Scientist: The target is a hemopexin repeat-containing protein from Streptomyces, possibly a single domain of it: MRGTVFTSSLDAACAVPGSNTDVYLFKGDQYVRYNTKNEGSGGVRKIADEWPRLASTEFASSLDAGCAVPGSSRDVYLFKGERYVRYTV

The starting nanobody, numbered sequentially along its chain, is: QVQLVESGGGLVQAGGSLRLSCAVSGRLSSDSLVGWFRQAPGKEREFVATILVSVGRTLYADSVKGRFTISRDTAKNMVFLQMNSLKIEDTALYYCAVANRGYYVKRTARGLYGYWGQGTQVTVSS

Colleague: All structures and effects on binding here are computed estimates, untested by experiment.

Scientist: Does D31T/S54P weaken or strengthen the nanobody's grip?

Colleague: It greatly weakens the predicted grip. D31 in CDR1 hydrogen-bonds to the target's Y77 and Y84 and forms a salt bridge with its R86, while S54 in CDR2 rests against target P70. The variant has no reliable docking arrangement. Threonine removes the charge and proline constrains the backbone, so either could be responsible.

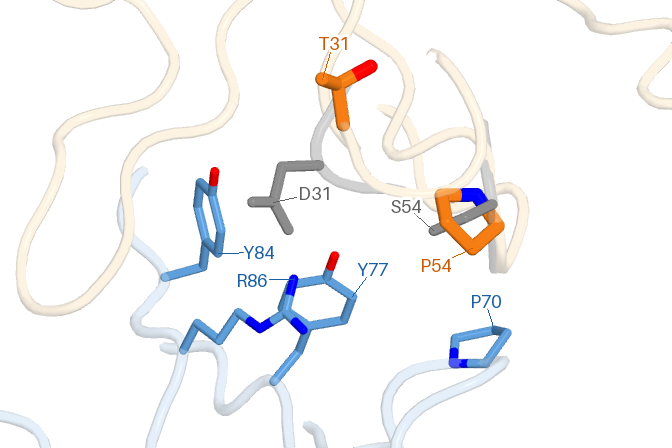
D31T/S54P near target P70, Y77, Y84 and R86, with old side chains gray, new ones orange and target residues blue. Only one of the repeated predictions is pictured each time, with dashes for its possible hydrogen bonds; only those that persist from model to model count as bonds in the text.

Scientist: Would I regret ordering Y104F?

Colleague: Probably; predicted binding gets much worse. Y104 in CDR3 lies against the target's E58, F59, R83 and V85 and hydrogen-bonds to E58. Phenylalanine lacks only the hydroxyl, yet the model can no longer place the binder confidently. That suggests a polar group matters beside this acidic residue.

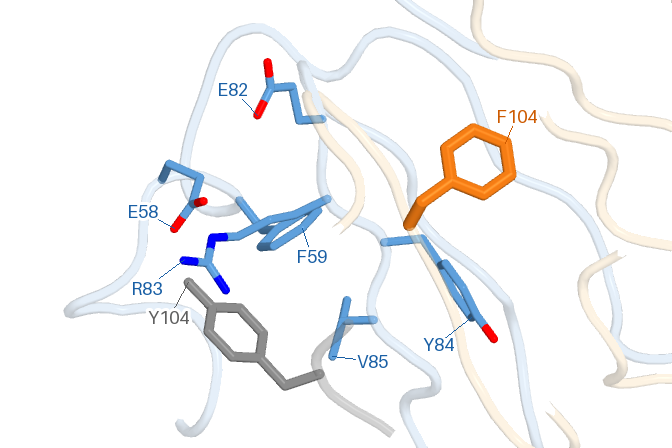
Y104F laid onto the earlier design's pose, near target E58, F59, R83 and V85.

Scientist: What happens to affinity with S54A?

Colleague: Predicted affinity falls. Alanine touches target P70 just as serine does, so the contacts don't explain the loss. We keep the starting design.

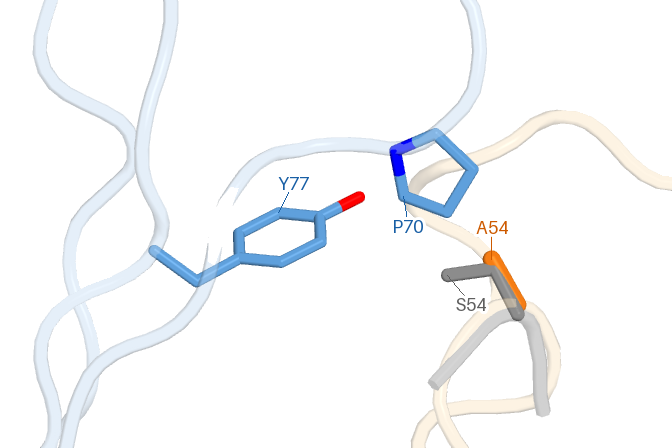
S54A beside target P70 and Y77.

Scientist: I only have budget for improvements. Does R107Y qualify?

Colleague: It doesn't; modelled binding goes down. R107 in CDR3 leans on target Y84 and hydrogen-bonds to the backbone of the target's G81 and E82. Tyrosine keeps the main-chain bond to E82 and touches E82, R83 and Y84, but loses the side-chain bonds. A rigid ring may suit this turn less well than a long, flexible chain.

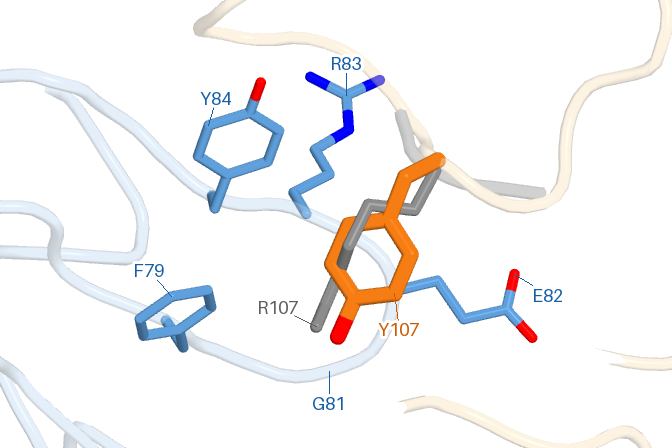
R107Y near target G81, E82, R83 and Y84.

Scientist: Is the grip tighter or looser with Y104H?

Colleague: Looser, by prediction. Histidine still touches target F59 and gains a main-chain bond to Y84, but gives up tyrosine's contacts with E58, R83 and V85. The shorter ring probably cannot span the site. It fares better than phenylalanine despite losing the E58 bond, so that bond isn't the whole explanation.

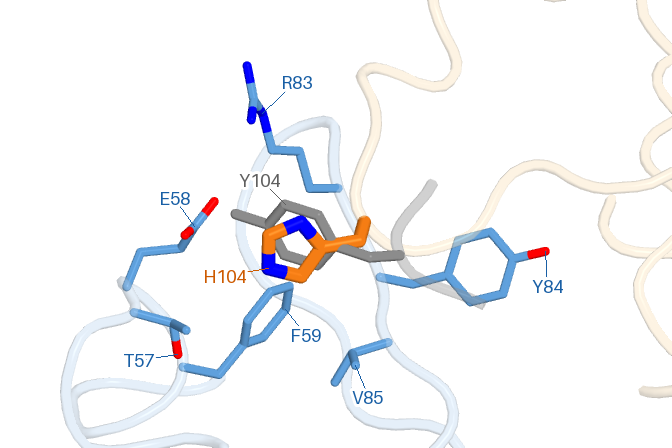
Y104H among target E58, F59, R83, Y84 and V85.

Scientist: Would S54A/L112D be an order to regret?

Colleague: No, it improves predicted binding and becomes the best design so far. A54 still touches target P70, and position 112 in CDR3 has no lasting target contact as leucine or aspartate. The binder's S30 and D31 even lose hydrogen bonds, so the contacts don't account for the gain. Since S54A alone does worse, L112D appears to supply the benefit in this pairing, perhaps by influencing the loop's shape.

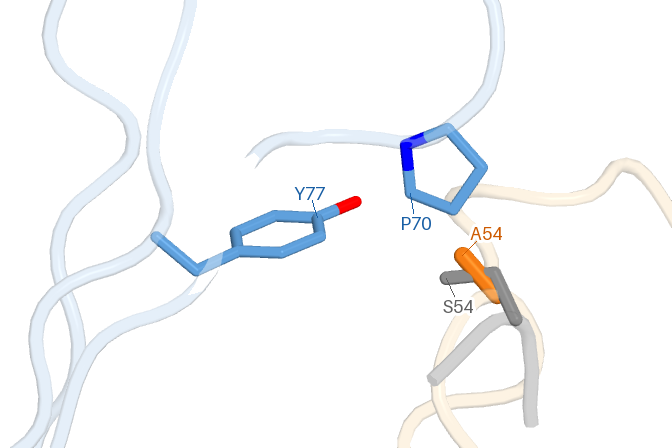
The S54A swap of this design, with target P70 and Y77.

Scientist: How does affinity respond to Y104M/V105I/K106Y?

Colleague: Computed affinity falls sharply. In CDR3, M104 touches the target's T57, F59 and V85 but lacks tyrosine's bond to E58. I105 keeps valine's contacts with target Y84. Y106 replaces lysine's salt bridge to target E82 with a neutral hydrogen bond. Poorer pairing with those glutamates is a plausible cause, though no single swap can be blamed.

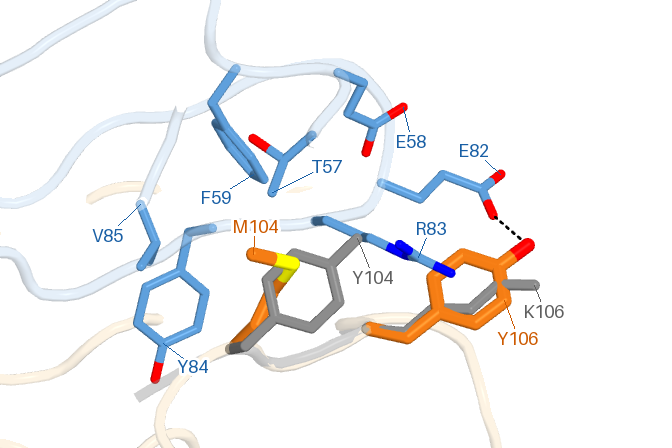
Y104M and K106Y near target T57, E58, F59, E82 and R83.

Scientist: Does R107L earn a place in the budget?

Colleague: It doesn't; predicted binding drops a long way, and no dependable bound structure emerges. Leucine is shorter than arginine, branched and nonpolar, so it probably cannot follow the same path past target Y84 toward the G81 and E82 backbone.

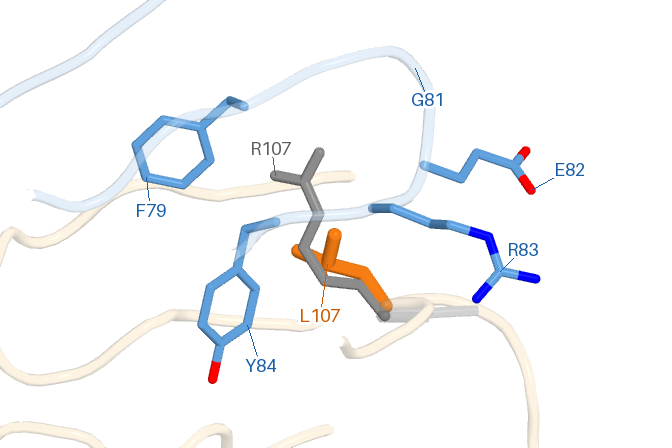
R107L near target G81, E82 and Y84.

Scientist: Does R107I strengthen or weaken the grip?

Colleague: It weakens the modelled grip severely, again leaving the binder's position uncertain. Isoleucine branches right next to the main chain and has neither arginine's reach nor its polar tip. Short, branched side chains seem poorly suited to this target turn.

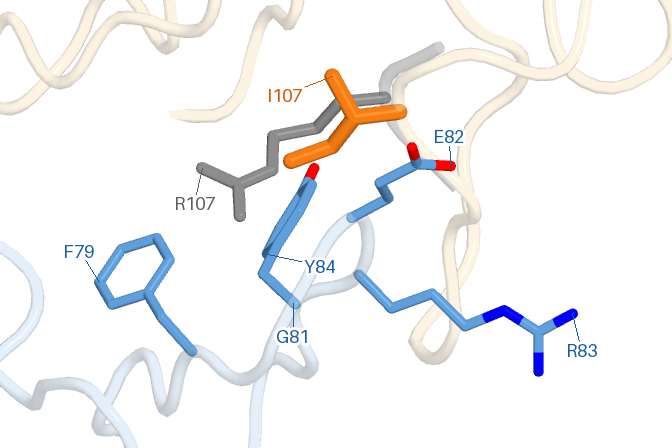
R107I beside target G81, E82 and Y84.

Scientist: Would I be sorry to have ordered D31L/R57K/V105Y?

Colleague: Probably; binding is predicted to be far worse, with no trustworthy complex. Leucine cannot keep D31's salt bridge to target R86. Lysine lacks the flat tip of CDR2's R57, which lies against target F79. Tyrosine adds considerable bulk where V105 meets target Y84. Any of these could contribute.

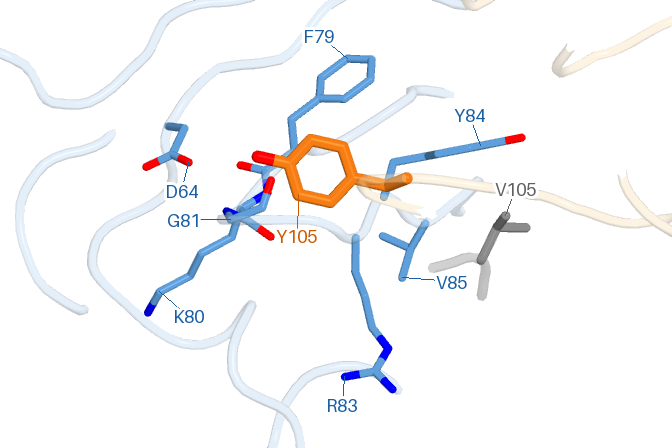
V105Y laid onto the earlier design's pose, near target F79, R83, Y84 and V85.

Scientist: What does V55P/R57K/L59V do to affinity?

Colleague: Predicted affinity falls steeply, and the docking becomes unreliable. All are CDR2 residues: V55 nestles against the target's C67, P70 and Y77, R57 meets its F79, and L59 meets its E82. Proline may distort the loop, while lysine and valine offer less surface than the residues they replace. Their effects can't be separated.

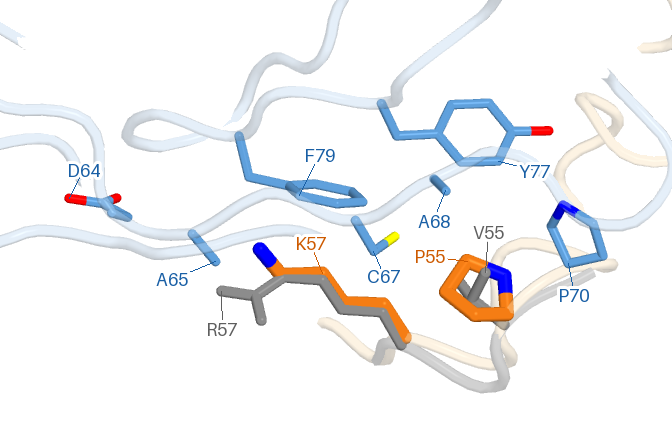
V55P and R57K laid onto the earlier design's pose, near target C67, P70, Y77 and F79.

Scientist: Is V105L worth funding as an improvement?

Colleague: It isn't; computed binding goes down. Leucine keeps valine's main-chain bond and side-chain contact with target Y84. Elsewhere, the binder's A54 shifts from target P70 to Y77, and its Y103 loses side-chain contact with target R86. The larger residue may nudge the binder out of its fit.

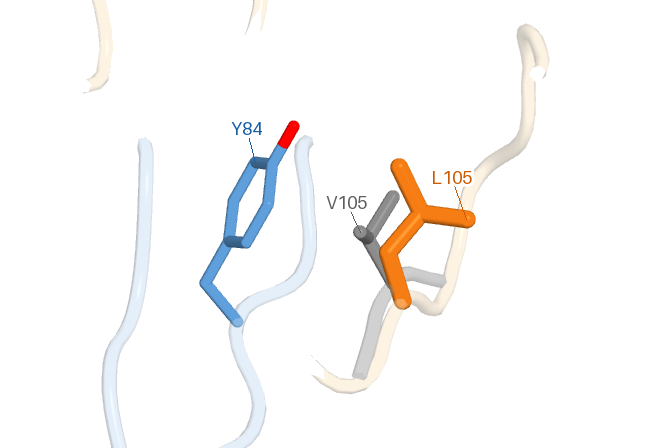
V105L beside target Y84.

Scientist: Which way does V55G move the grip?

Colleague: It makes the predicted grip much weaker, with no convincing placement of the binder. Glycine removes the side chain that sits among the target's C67, P70 and Y77. That likely leaves a hydrophobic patch uncovered and also loosens CDR2.

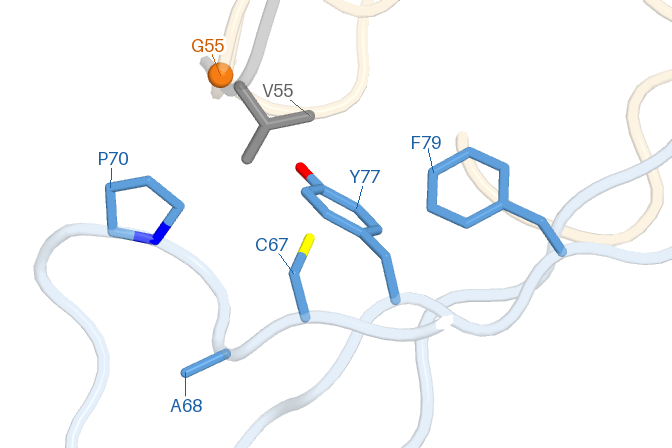
V55G near target C67, P70 and Y77.

Scientist: Is Y103F a purchase I'd regret?

Colleague: No, modelled binding improves, and this is now the best design so far. Y103 in CDR3 lies along target R86 and bonds to its backbone. Phenylalanine keeps that bond, but its ring contacts the target's R53, V85 and Y87 instead, and the binder's Y104 now also touches target T57. Without a hydroxyl to accommodate, the ring can presumably settle against these largely nonpolar surfaces.

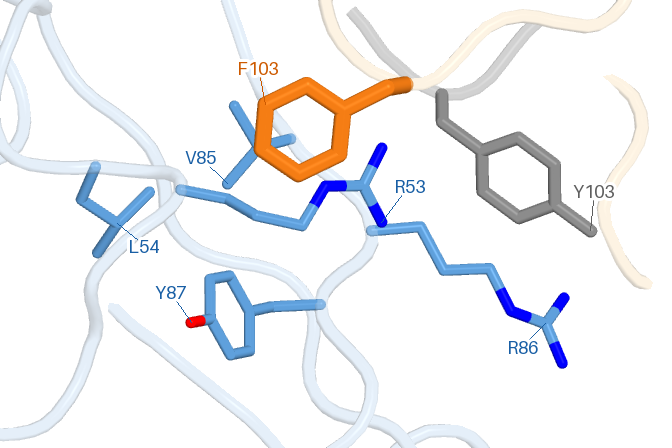
Y103F among target R53, V85, R86 and Y87.

Scientist: Where does affinity go with V105T/T108S?

Colleague: It is predicted to fall a lot. T105 keeps valine's contacts with target Y84 but puts a hydroxyl beside the ring. S108 keeps threonine's hydrogen bond to target E82 but loses the close packing there, and the binder's Y104 leaves target T57. Each swap gives up a methyl group, which may matter, although such small contact changes hardly explain so large a drop.

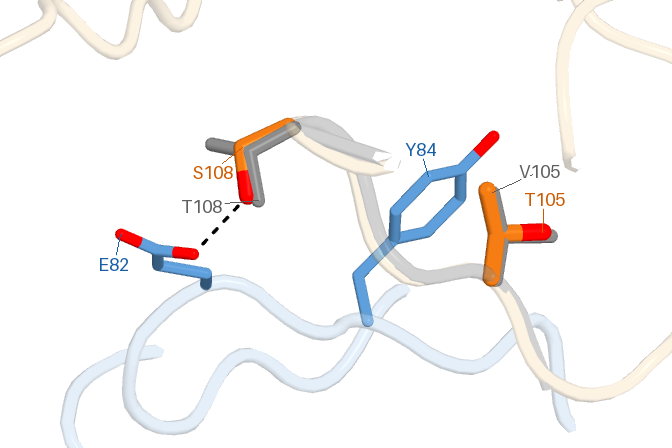
V105T/T108S beside target E82 and Y84.

Scientist: Does A99R/A109S/G114N make the cut on my budget?

Colleague: It qualifies; predicted binding goes up, making it the best design so far. None of these CDR3 positions touches the target consistently, before or after. The binder's R101 gains contact with target R86, despite their like charges, and its A54 loses contact with target P70. An indirect effect on the loop is possible, but the contacts don't establish a cause or single out a swap.

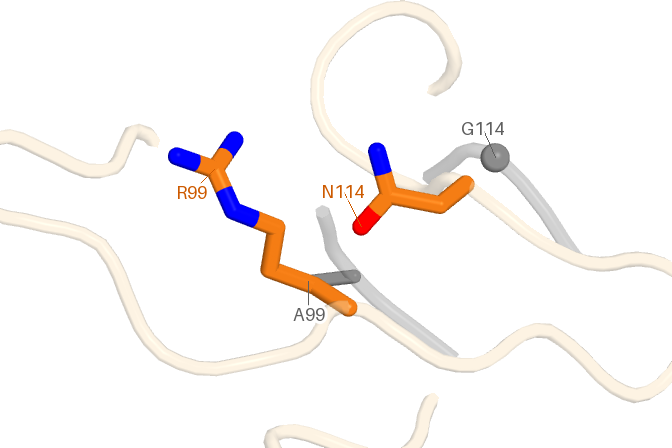
A99R and G114N, with no target residue close enough to be drawn.

Scientist: Does F103Y/R107M loosen or tighten the grip?

Colleague: Neither; the predicted grip is essentially unchanged, so the best design so far stays. Y103 leaves the target's R53 and Y87 and returns to R86. M107 loses arginine's side-chain hydrogen bonds but keeps the main-chain bond to target E82 and lies along E82, R83 and Y84. Those side-chain bonds therefore seem dispensable in this setting. Methionine's flexible, unbranched shape may be what suits the site, though it isn't tried alone.

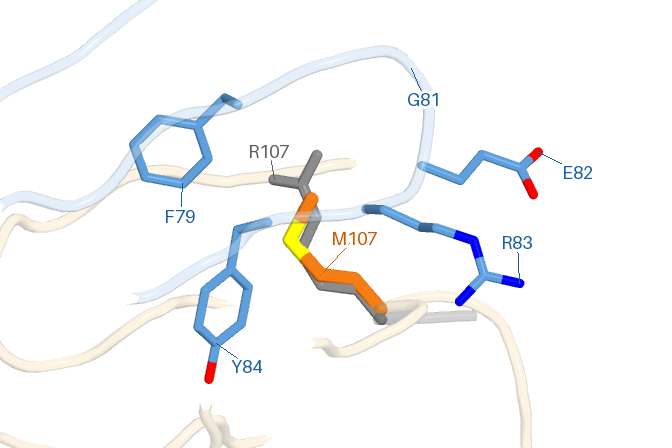
R107M near target G81, E82, R83 and Y84.

Scientist: Would ordering R57Y/K106E/R107Y leave me with regrets?

Colleague: Probably; computed binding gets much worse, and the model finds no credible complex. Y57 changes the side chain facing target F79. E106 puts a negative charge where lysine pairs with target E82, which should repel it. R107Y has already done worse alone, but each swap's share here is unknown.

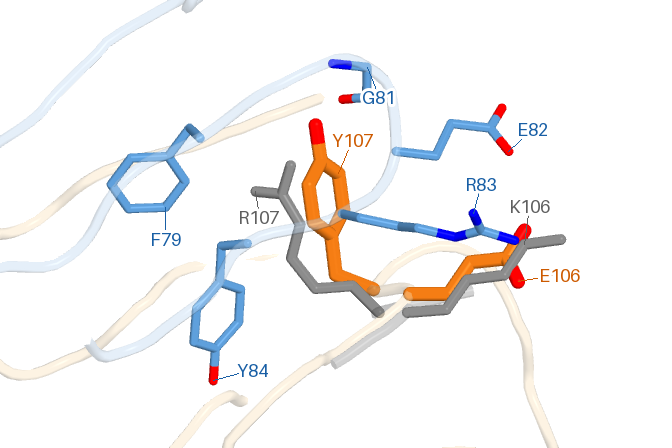
R107Y and K106E near target G81, E82, R83 and Y84.

Scientist: Which design comes out best overall?

Colleague: The one carrying S54A/A99R/Y103F/A109S/L112D/G114N. It has a confidently modelled interface and is predicted to bind far better than the start. Its sequence is: QVQLVESGGGLVQAGGSLRLSCAVSGRLSSDSLVGWFRQAPGKEREFVATILVAVGRTLYADSVKGRFTISRDTAKNMVFLQMNSLKIEDTALYYCAVRNRGFYVKRTSRGDYNYWGQGTQVTVSS

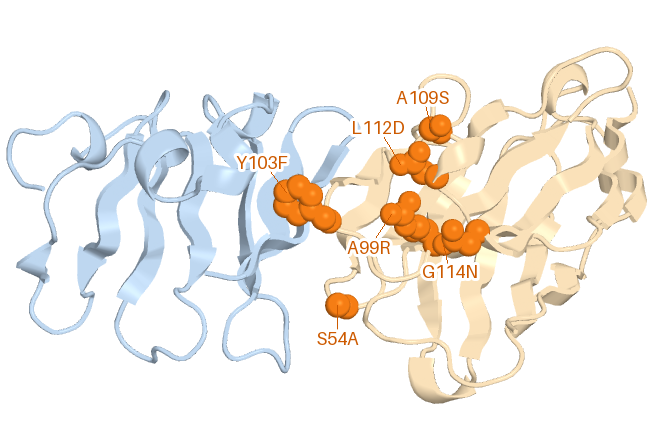
The whole final complex, with the target pale blue, the binder pale orange and side chains that differ from the start as orange spheres.

Scientist: So what does this target want from a binder?

Colleague: The predictions favor a CDR3 that pairs its backbone with the target's E82, Y84 and R86. Along that stretch they prefer phenylalanine at 103 against target R53 and Y87, tyrosine at 104 reaching target E58, and compact valine at 105 against target Y84. At 107 they favor a long, flexible residue, with arginine the best supported and methionine possibly tolerated.

The best design also keeps K106 and T108 against target E82, and D31 paired with target R86, though these are only changed in combinations. Binder L33, L52, V55 and R57 cover the hydrophobic surface formed by the target's C67, P70, Y77, F79 and Y84.

The predictions argue against phenylalanine or histidine at 104, leucine at 105, glycine at 55, and leucine, isoleucine or tyrosine at 107. They favor preserving that core and exploring CDR3 positions away from the target, where swaps accompany gains that direct contacts don't explain.